Interviewer: What is the target?

Designer: It is a DUF4142 domain-containing protein from Bacteroidota, and our sequence may represent just one domain. The site is a mostly helical surface that mixes charged and hydrophobic side chains.

Interviewer: The target sequence is: MKYRSLFFLYAITFLFACKTIEPNKNEVRVERKNAAKAEKGKVNKDIADFLVSAADGRMMGMKQGKLAVLKGTTSEIRAYGQLMESDQAKMLKVIKKLAKKRKITLPRIISAEKEDGFKDLTAKSDKAFDKKFIKMMKIDHKRDIKEFKNAREFNDPEIKAFAEEYLPMIQSHLDKLDGLKD

The starting design, a 63-residue minibinder, is: MKLNDSEKREMILEMIRKVQEEARRKGLTKSQRIIKMGELIRANKFTLTIEDIDIIEEKLKEN

Computed backbone of the complex, before any changes:
């Protein structure tokens, strides 16, 4: 039955379209500038993509950390928020230096996808906030570990050293989440 | 007690003013200002919007 197959394909397309978030203007600008530099051989595109993603994640972690200090219901969650503010900022400073040296353009604000996730988190209160915060932090840090492990394979000694130096910190952040009660 | 949006905004702005005054007197860091603000927000038990959070972050950014 041909129209049942068409309805199935249409339904799948609709679901994917509903989850698609358009990049913001800052994301488009950053991608365009780095791609142009990579086409001219001036930047390594894979390293640029890593540093852009890492900067975006650090800025998000800092925003989530500030939010947890404001809204977290336990002293432990609020202290974890402070840790995010300080440690994510520390990593971001190094990312900025690595990007500057390589003439890689970094985002100035978080990505649209992260803005949407931040909006969802701000809508939570009390224990619902605590639960959503812990869940998001676990997901984010697991993704960070994977990205930083991959960055160890770049043919760039400073990027490898950066990833190696900060992987223990990211793992520690993830481990601390198991001790938080929601 | 539930506040309307105008009353909540006025309370948030007053809390920010109090935190900034204390920060000036005691030399509070940005982190210490955010902690103080969180204490006031939790004591008043109202829900923050994105606009509220943006105002708080912007006003408490400066050392």
């Amino acid at each position: 039955m041909k129209y049942r197959s068409l309805f199935f394909l249409y339904a799948i397309t609709f679901l994917f379209a509903c989850k698609t978030i358009e990049p913001n203007k800052n994301e488009v600008r950053v991608e365009r500038k780095n791609a142009a530099k990579a086409e001219k051989g001036k930047v390594n595109k894979d390293i640029a993509d890593f540093l852009v993603s890492a900067a975006d994640g650090r800025m998000m972690g800092m925003k989530q950390g500030k939010l947890a200090v404001l809204k977290g219901t336990t002293s432990e969650i609020r202290a974890y928020g402070q840790l995010m503010e300080s440690d994510q900022a520390k990593m971001l400073k190094v990312i900025k230096k690595l990007a500057k040296k390589r003439k890689i353009t970094l985002p100035r604000i978080i990505s649209a996808e992260k803005e949407d996730g931040f909006k969802d988190l701000t809508a939570k209160s009390d224990k619902a906030f605590d639960k959503k915060f812990i869940k998001m932090m676990k997901i984010d840090h697991k993704r960070d570990i994977k990205e930083f492990k991959n960055a160890r394979e770049f043919n760039d000694p400073e990027i490898k050293a950066f990833a190696e130096e900060y992987l223990p910190m990211i793992q520690s952040h993830l481990d601390k989440l198991d001790g938080l009660k929601d | 007690m539930k506040l309307n949006d105008s009353e909540k905004r006025e309370m948030i702005l007053e809390m920010i003013r109090k935190v900034q005054e204390e920060a000036r007197r005691k030399g509070l860091t940005k982190s210490q200002r955010i902690i103080k603000m969180g204490e006031l927000i939790r004591a008043n038990k109202f829900t923050l919007t994105i606009e509220d959070i943006d105002i708080i972050e912007e006003k408490l950014k400066e050392n």

How should we read your answers?

Designer: The structures are all modelled, so every effect on binding is a prediction, with no measurement behind it. Each candidate is compared with the parent sequence, meaning the leading design at that point. Our first parent has no reliable placement on the target.

Interviewer: Is complex formation favoured or disfavoured by K59L, in the binder's third helix?

Designer: Neither; predicted binding is about the same. Exchanging a positive charge for a hydrophobic side chain leaves the binder without a dependable position, so there are no contacts to interpret. K59 stays.

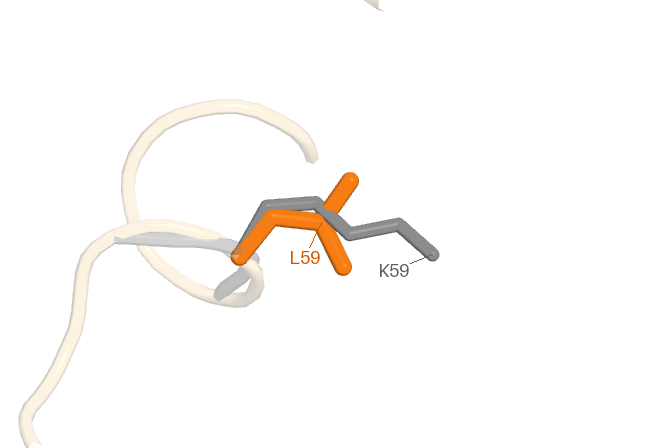
K59L, with the old side chain gray and the new one orange; target residues, blue in the close-ups, are too distant to appear here. Each close-up shows one of several predicted models, with close polar atoms joined by dashes; some don't hold up in repeat predictions, and the text doesn't count them.

Interviewer: How does I35Y, in the second helix, affect the thermodynamic favourability of binding?

Designer: It is essentially unaffected in the prediction. The tyrosine does settle against the target's V69 and Q82, where the parent had no trustworthy arrangement, but that brings no overall advantage. We keep I35.

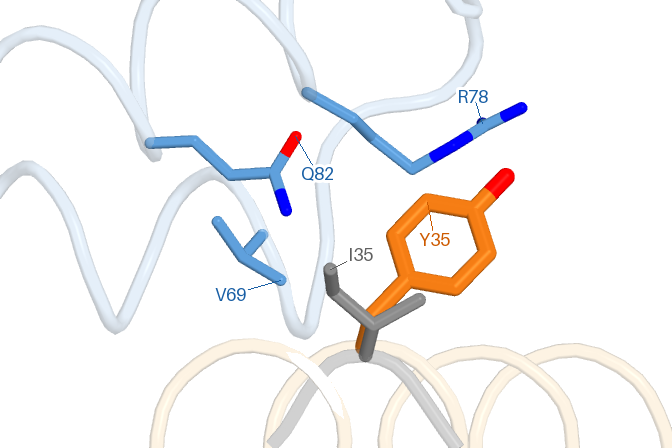
I35Y, shown with target residues V69, R78 and Q82.

Interviewer: Up, down or flat: binding after T47D, in the loop between those helices?

Designer: Up, as modelled. With threonine the binder's placement was uncertain, whereas aspartate forms a hydrogen bond to S125 in a target loop. A carboxylate is a good acceptor, and it may help fix the binder in place. This candidate becomes the parent sequence.

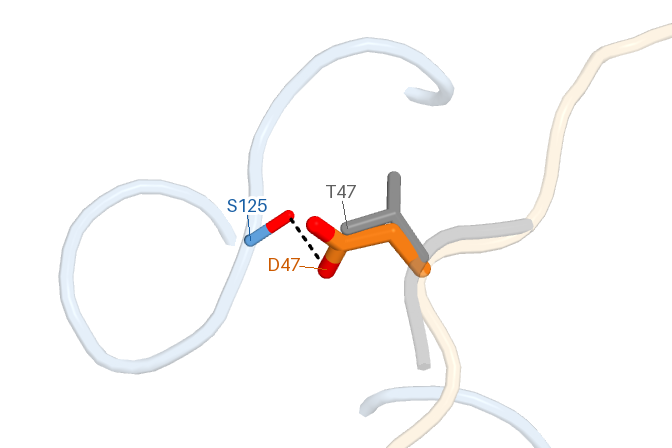
T47D, shown with target residue S125.

Interviewer: Does binding survive I50Y, in the third helix, intact?

Designer: Yes, and it is predicted to improve. Isoleucine already lay against the target's F118 and K119. Tyrosine keeps those contacts, extends to E115 and hydrogen bonds with it. It plausibly suits this patch because its ring covers nonpolar surface while its hydroxyl offers a partner to the acid. Y50 is carried forward.

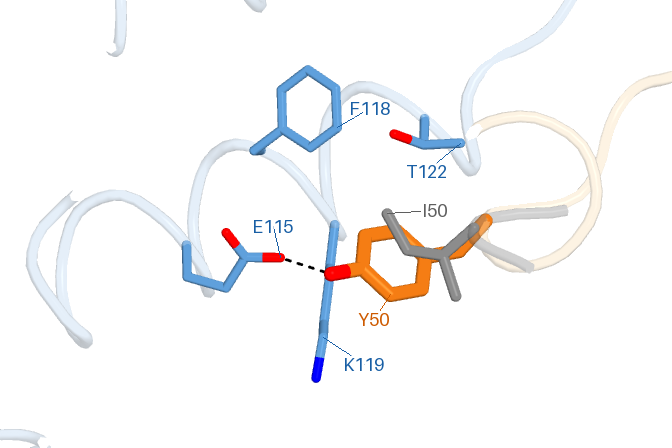
I50Y, shown with target residues E115, F118, K119 and T122.

Interviewer: How would you characterise the impact of Y50E on the bound state?

Designer: The modelled bound state is greatly destabilised. Tyrosine's contacts with the target's E115, F118 and K119 give way to a complex with no reliable arrangement. Glutamate removes the ring and would put a negative charge near E115, and both may contribute. The parent sequence stands.

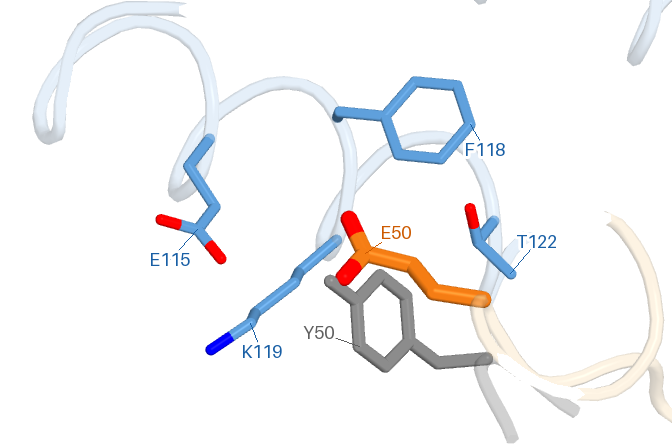
Y50E, shown with target residues E115, F118, K119 and T122.

Interviewer: Is complex formation favoured or disfavoured by Y50R?

Designer: Disfavoured, according to the prediction. Arginine makes a salt bridge with the target's E115 and rests against F118 and T122, but it gives up the K119 contact and brings its positive charge close to K63. I infer that the salt bridge cannot make up for that repulsion and the missing ring. We retain tyrosine.

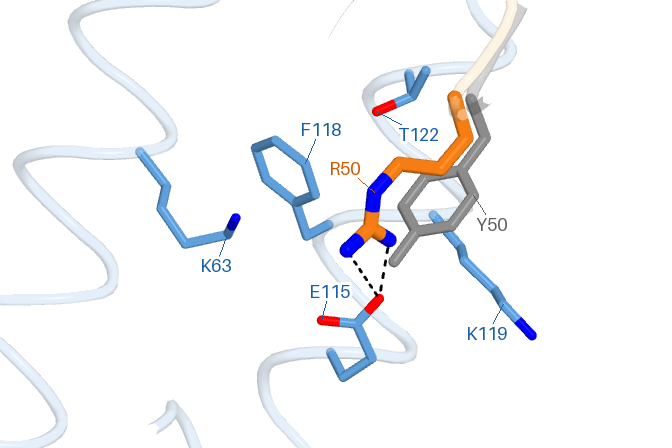
Y50R, shown with target residues K63, E115, F118, K119 and T122.

Interviewer: What does R42F, in the second helix, do to the favourability of binding?

Designer: It goes down sharply in the model. The parent's arginine hydrogen bonds to the backbone of the target's V69 and lies along R78, despite their matching charges. Phenylalanine removes that charge pairing but cannot donate the hydrogen bond, and the binder loses its defined position. R42 stays.

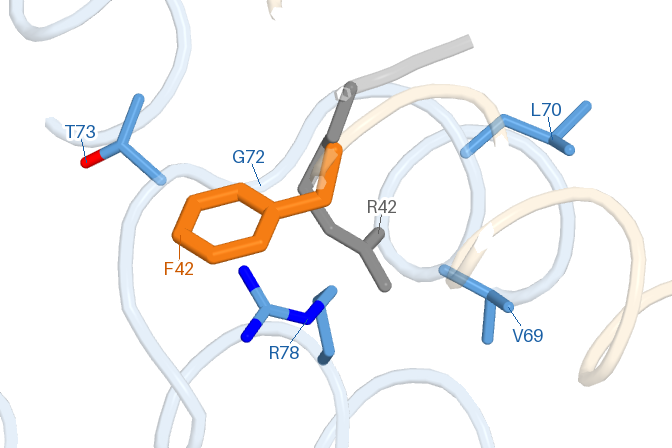
R42F, shown with target residues V69, L70, G72, T73 and R78.

Interviewer: Up, down or flat after R42S?

Designer: Predicted binding is far down, and again no dependable complex emerges. Serine can form hydrogen bonds, but it is probably too short to reach the target's V69 backbone or lie along R78 as arginine does. The parent is unchanged.

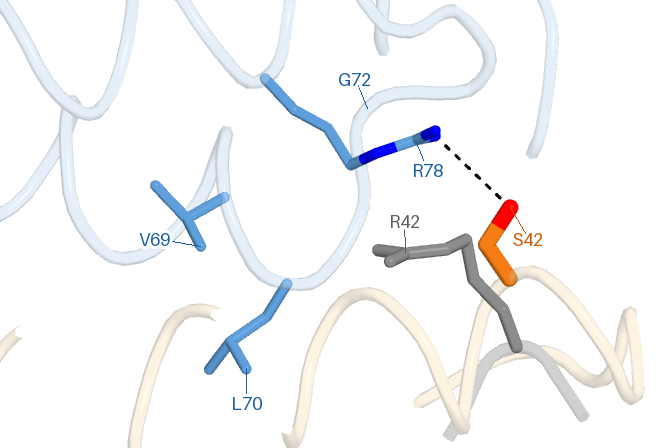
R42S, shown with target residues V69, L70, G72 and R78.

Interviewer: Does binding come through I35M intact?

Designer: No, it is expected to weaken. Isoleucine in this parent sits against the target's V69 and Q82, while methionine only grazes them. Elsewhere, the binder's Y50 loses its packing with E115. Methionine is hydrophobic too, but its flexible chain may fill this spot less snugly than isoleucine or the tyrosine seen earlier. We keep I35.

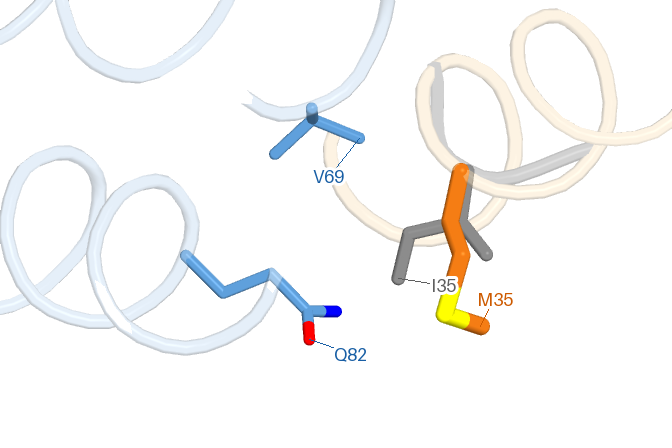
I35M, shown with target residues V69 and Q82.

Interviewer: What is the impact of Y50N on the bound state?

Designer: It is strongly destabilised in the prediction. Asparagine touches the target's K119 and T122 but loses F118 and the hydrogen bond to E115. The binder's L48 gains contact with the target's K71, without rescuing the candidate. A small polar group apparently lacks tyrosine's reach and surface, so Y50 remains.

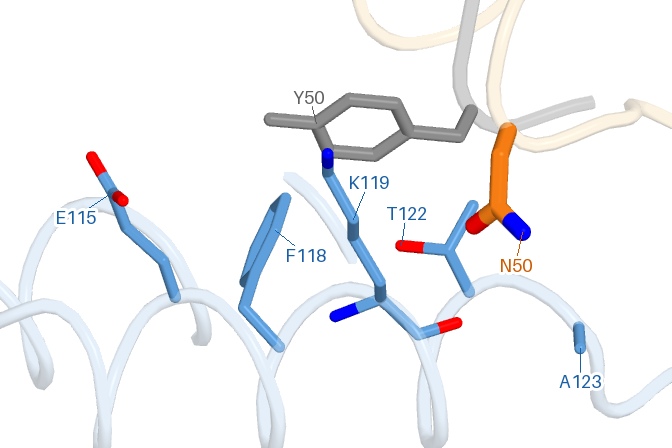
Y50N, shown with target residues E115, F118, K119, T122 and A123.

Interviewer: Does R42N favour or disfavour complex formation?

Designer: It heavily disfavours it, as computed. Arginine's contacts with the target's V69 and R78 are gone, and the binder's placement becomes uncertain. Asparagine has a hydrogen bond donor, but on a much shorter side chain, which suggests that polarity without length is insufficient. We stay with arginine.

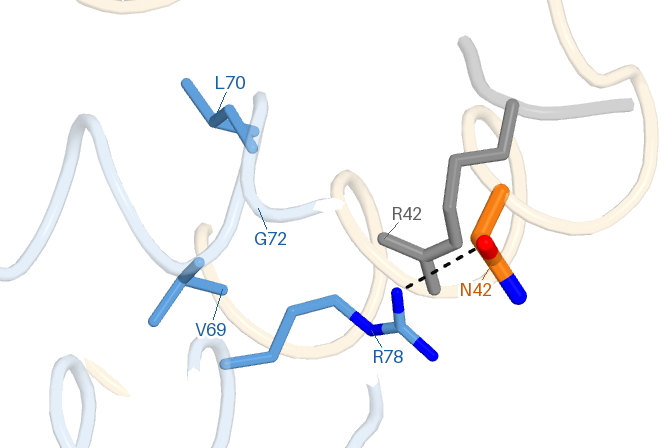
R42N, shown with target residues V69, L70, G72 and R78.

Interviewer: How is the favourability of binding affected by Y50W?

Designer: It is predicted to go down. Tryptophan keeps the contact with the target's K119 but loses E115 and F118. The binder's I35 also comes away from V69, and its I53 from F118. The bulkier ring may shift the whole binder, so being aromatic does not seem to be enough. Tyrosine stays.

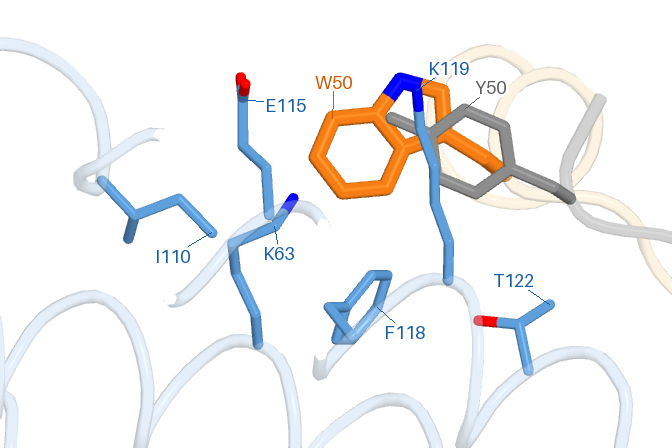
Y50W, shown with target residues K63, I110, E115, F118, K119 and T122.

Interviewer: Is binding up, down or flat after D47Y?

Designer: Down by a large margin in the model. Aspartate's hydrogen bond to the target's S125 disappears, along with any reliable docking. Tyrosine and the original threonine both offer a hydroxyl, and neither matches aspartate, so the loop probably benefits from a compact, negatively charged group. D47 is retained.

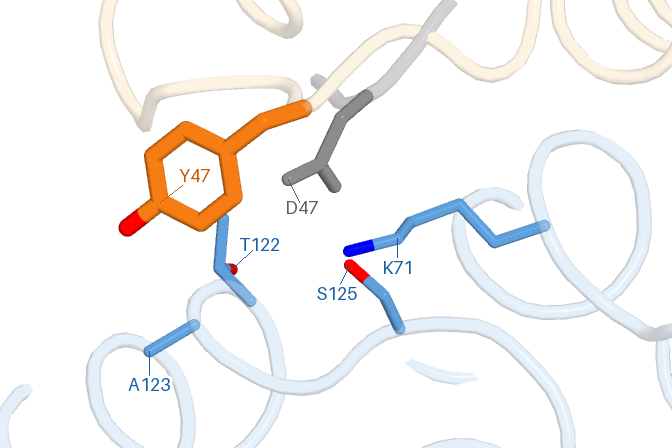
D47Y, shown with target residues K71, T122, A123 and S125.

Interviewer: Does binding survive D54L, in the third helix?

Designer: Yes, and the predicted improvement is large. Aspartate had no consistent contact with the target, and leucine only brushes K63, so the contacts do not explain a gain this size. Leucine favours helices more than aspartate does and might steady this one, but that is conjecture. This candidate is the new parent sequence.

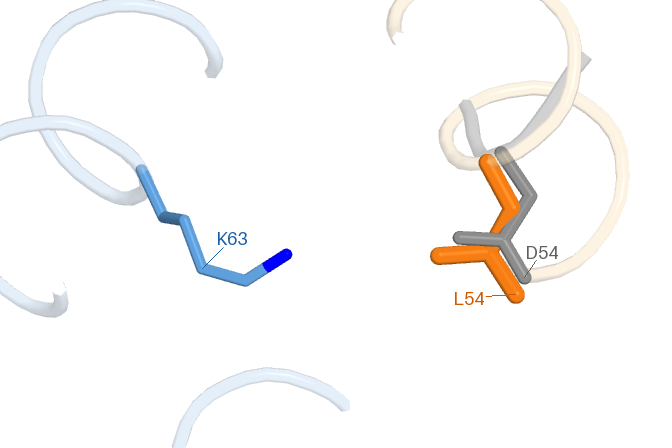
D54L, shown with target residue K63.

Interviewer: How would you describe the effect of L48P, in the binder's loop, on the bound state?

Designer: The modelled bound state is stabilised. Leucine made only glancing contact with the target's L70, K71 and T122, whereas proline sits firmly against K71. The binder's D47 also gains a salt bridge with K71, and its I41 now meets L70. Proline restricts the backbone, so it may hold the loop in a shape that presents these residues well. P48 joins the parent sequence.

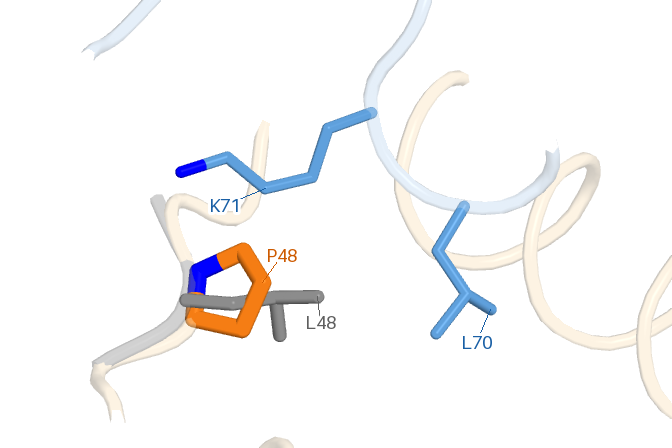
L48P, shown with target residues L70 and K71.

Interviewer: Is complex formation favoured or disfavoured by R42L?

Designer: The prediction is that it is disfavoured. In this parent, arginine still lies along the target's R78, although the hydrogen bond to V69 is no longer seen. Leucine removes the like charge but hardly reaches R78. That hydrogen bond therefore seems to be only part of arginine's value, and its long side chain probably matters as well. R42 stays.

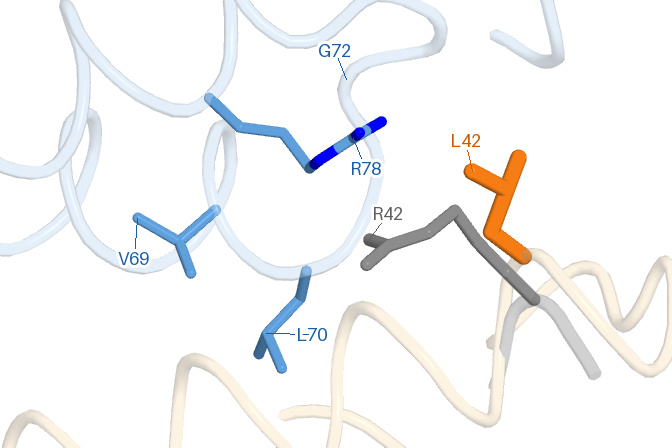
R42L, shown with target residues V69, L70, G72 and R78.

Interviewer: Which design comes out best overall?

Designer: The one carrying T47D, L48P, I50Y and D54L. It is predicted to bind far better than the starting design, with a confidently modelled interface.

Its sequence is: MKLNDSEKREMILEMIRKVQEEARRKGLTKSQRIIKMGELIRANKFDPTYEDILIIEEKLKEN

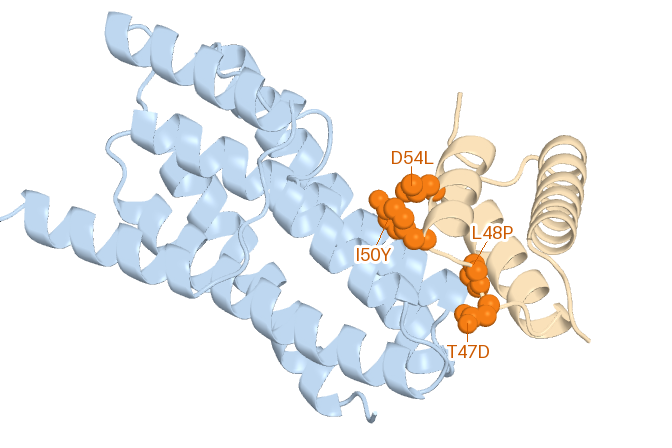
The whole final complex, with the target pale blue, the binder pale orange and the side chains that differ from the start as orange spheres.

Interviewer: So what does this target want from a binder?

Designer: The predictions favour a hydrophobic core with well-placed polar contacts around it. The target's L70 is covered by the binder's I34, M37, I41 and I56. Binder I34 also meets K66 and V69, I35 meets V69 and Q82, and I53 meets L67, F118 and T122. At the edge, binder E57 forms a salt bridge with K63. Of these positions only 35 is varied, so the others' importance is inferred from the structure.

Binder position 50 does best with tyrosine, which hydrogen bonds to the target's E115 while lying against F118, K119 and T122. The loop prefers aspartate at 47, pairing with the target's K71 and S125, and proline at 48 against K71. Position 42 favours long arginine alongside the target's R78, and position 54 favours leucine over aspartate, for reasons the contacts leave open.

The predictions argue against charged, small polar or oversized residues at 50, tyrosine at 47 and methionine at 35. They also warn against replacing R42 merely because it faces another positive charge, since the short polar and the hydrophobic replacements all lower predicted binding.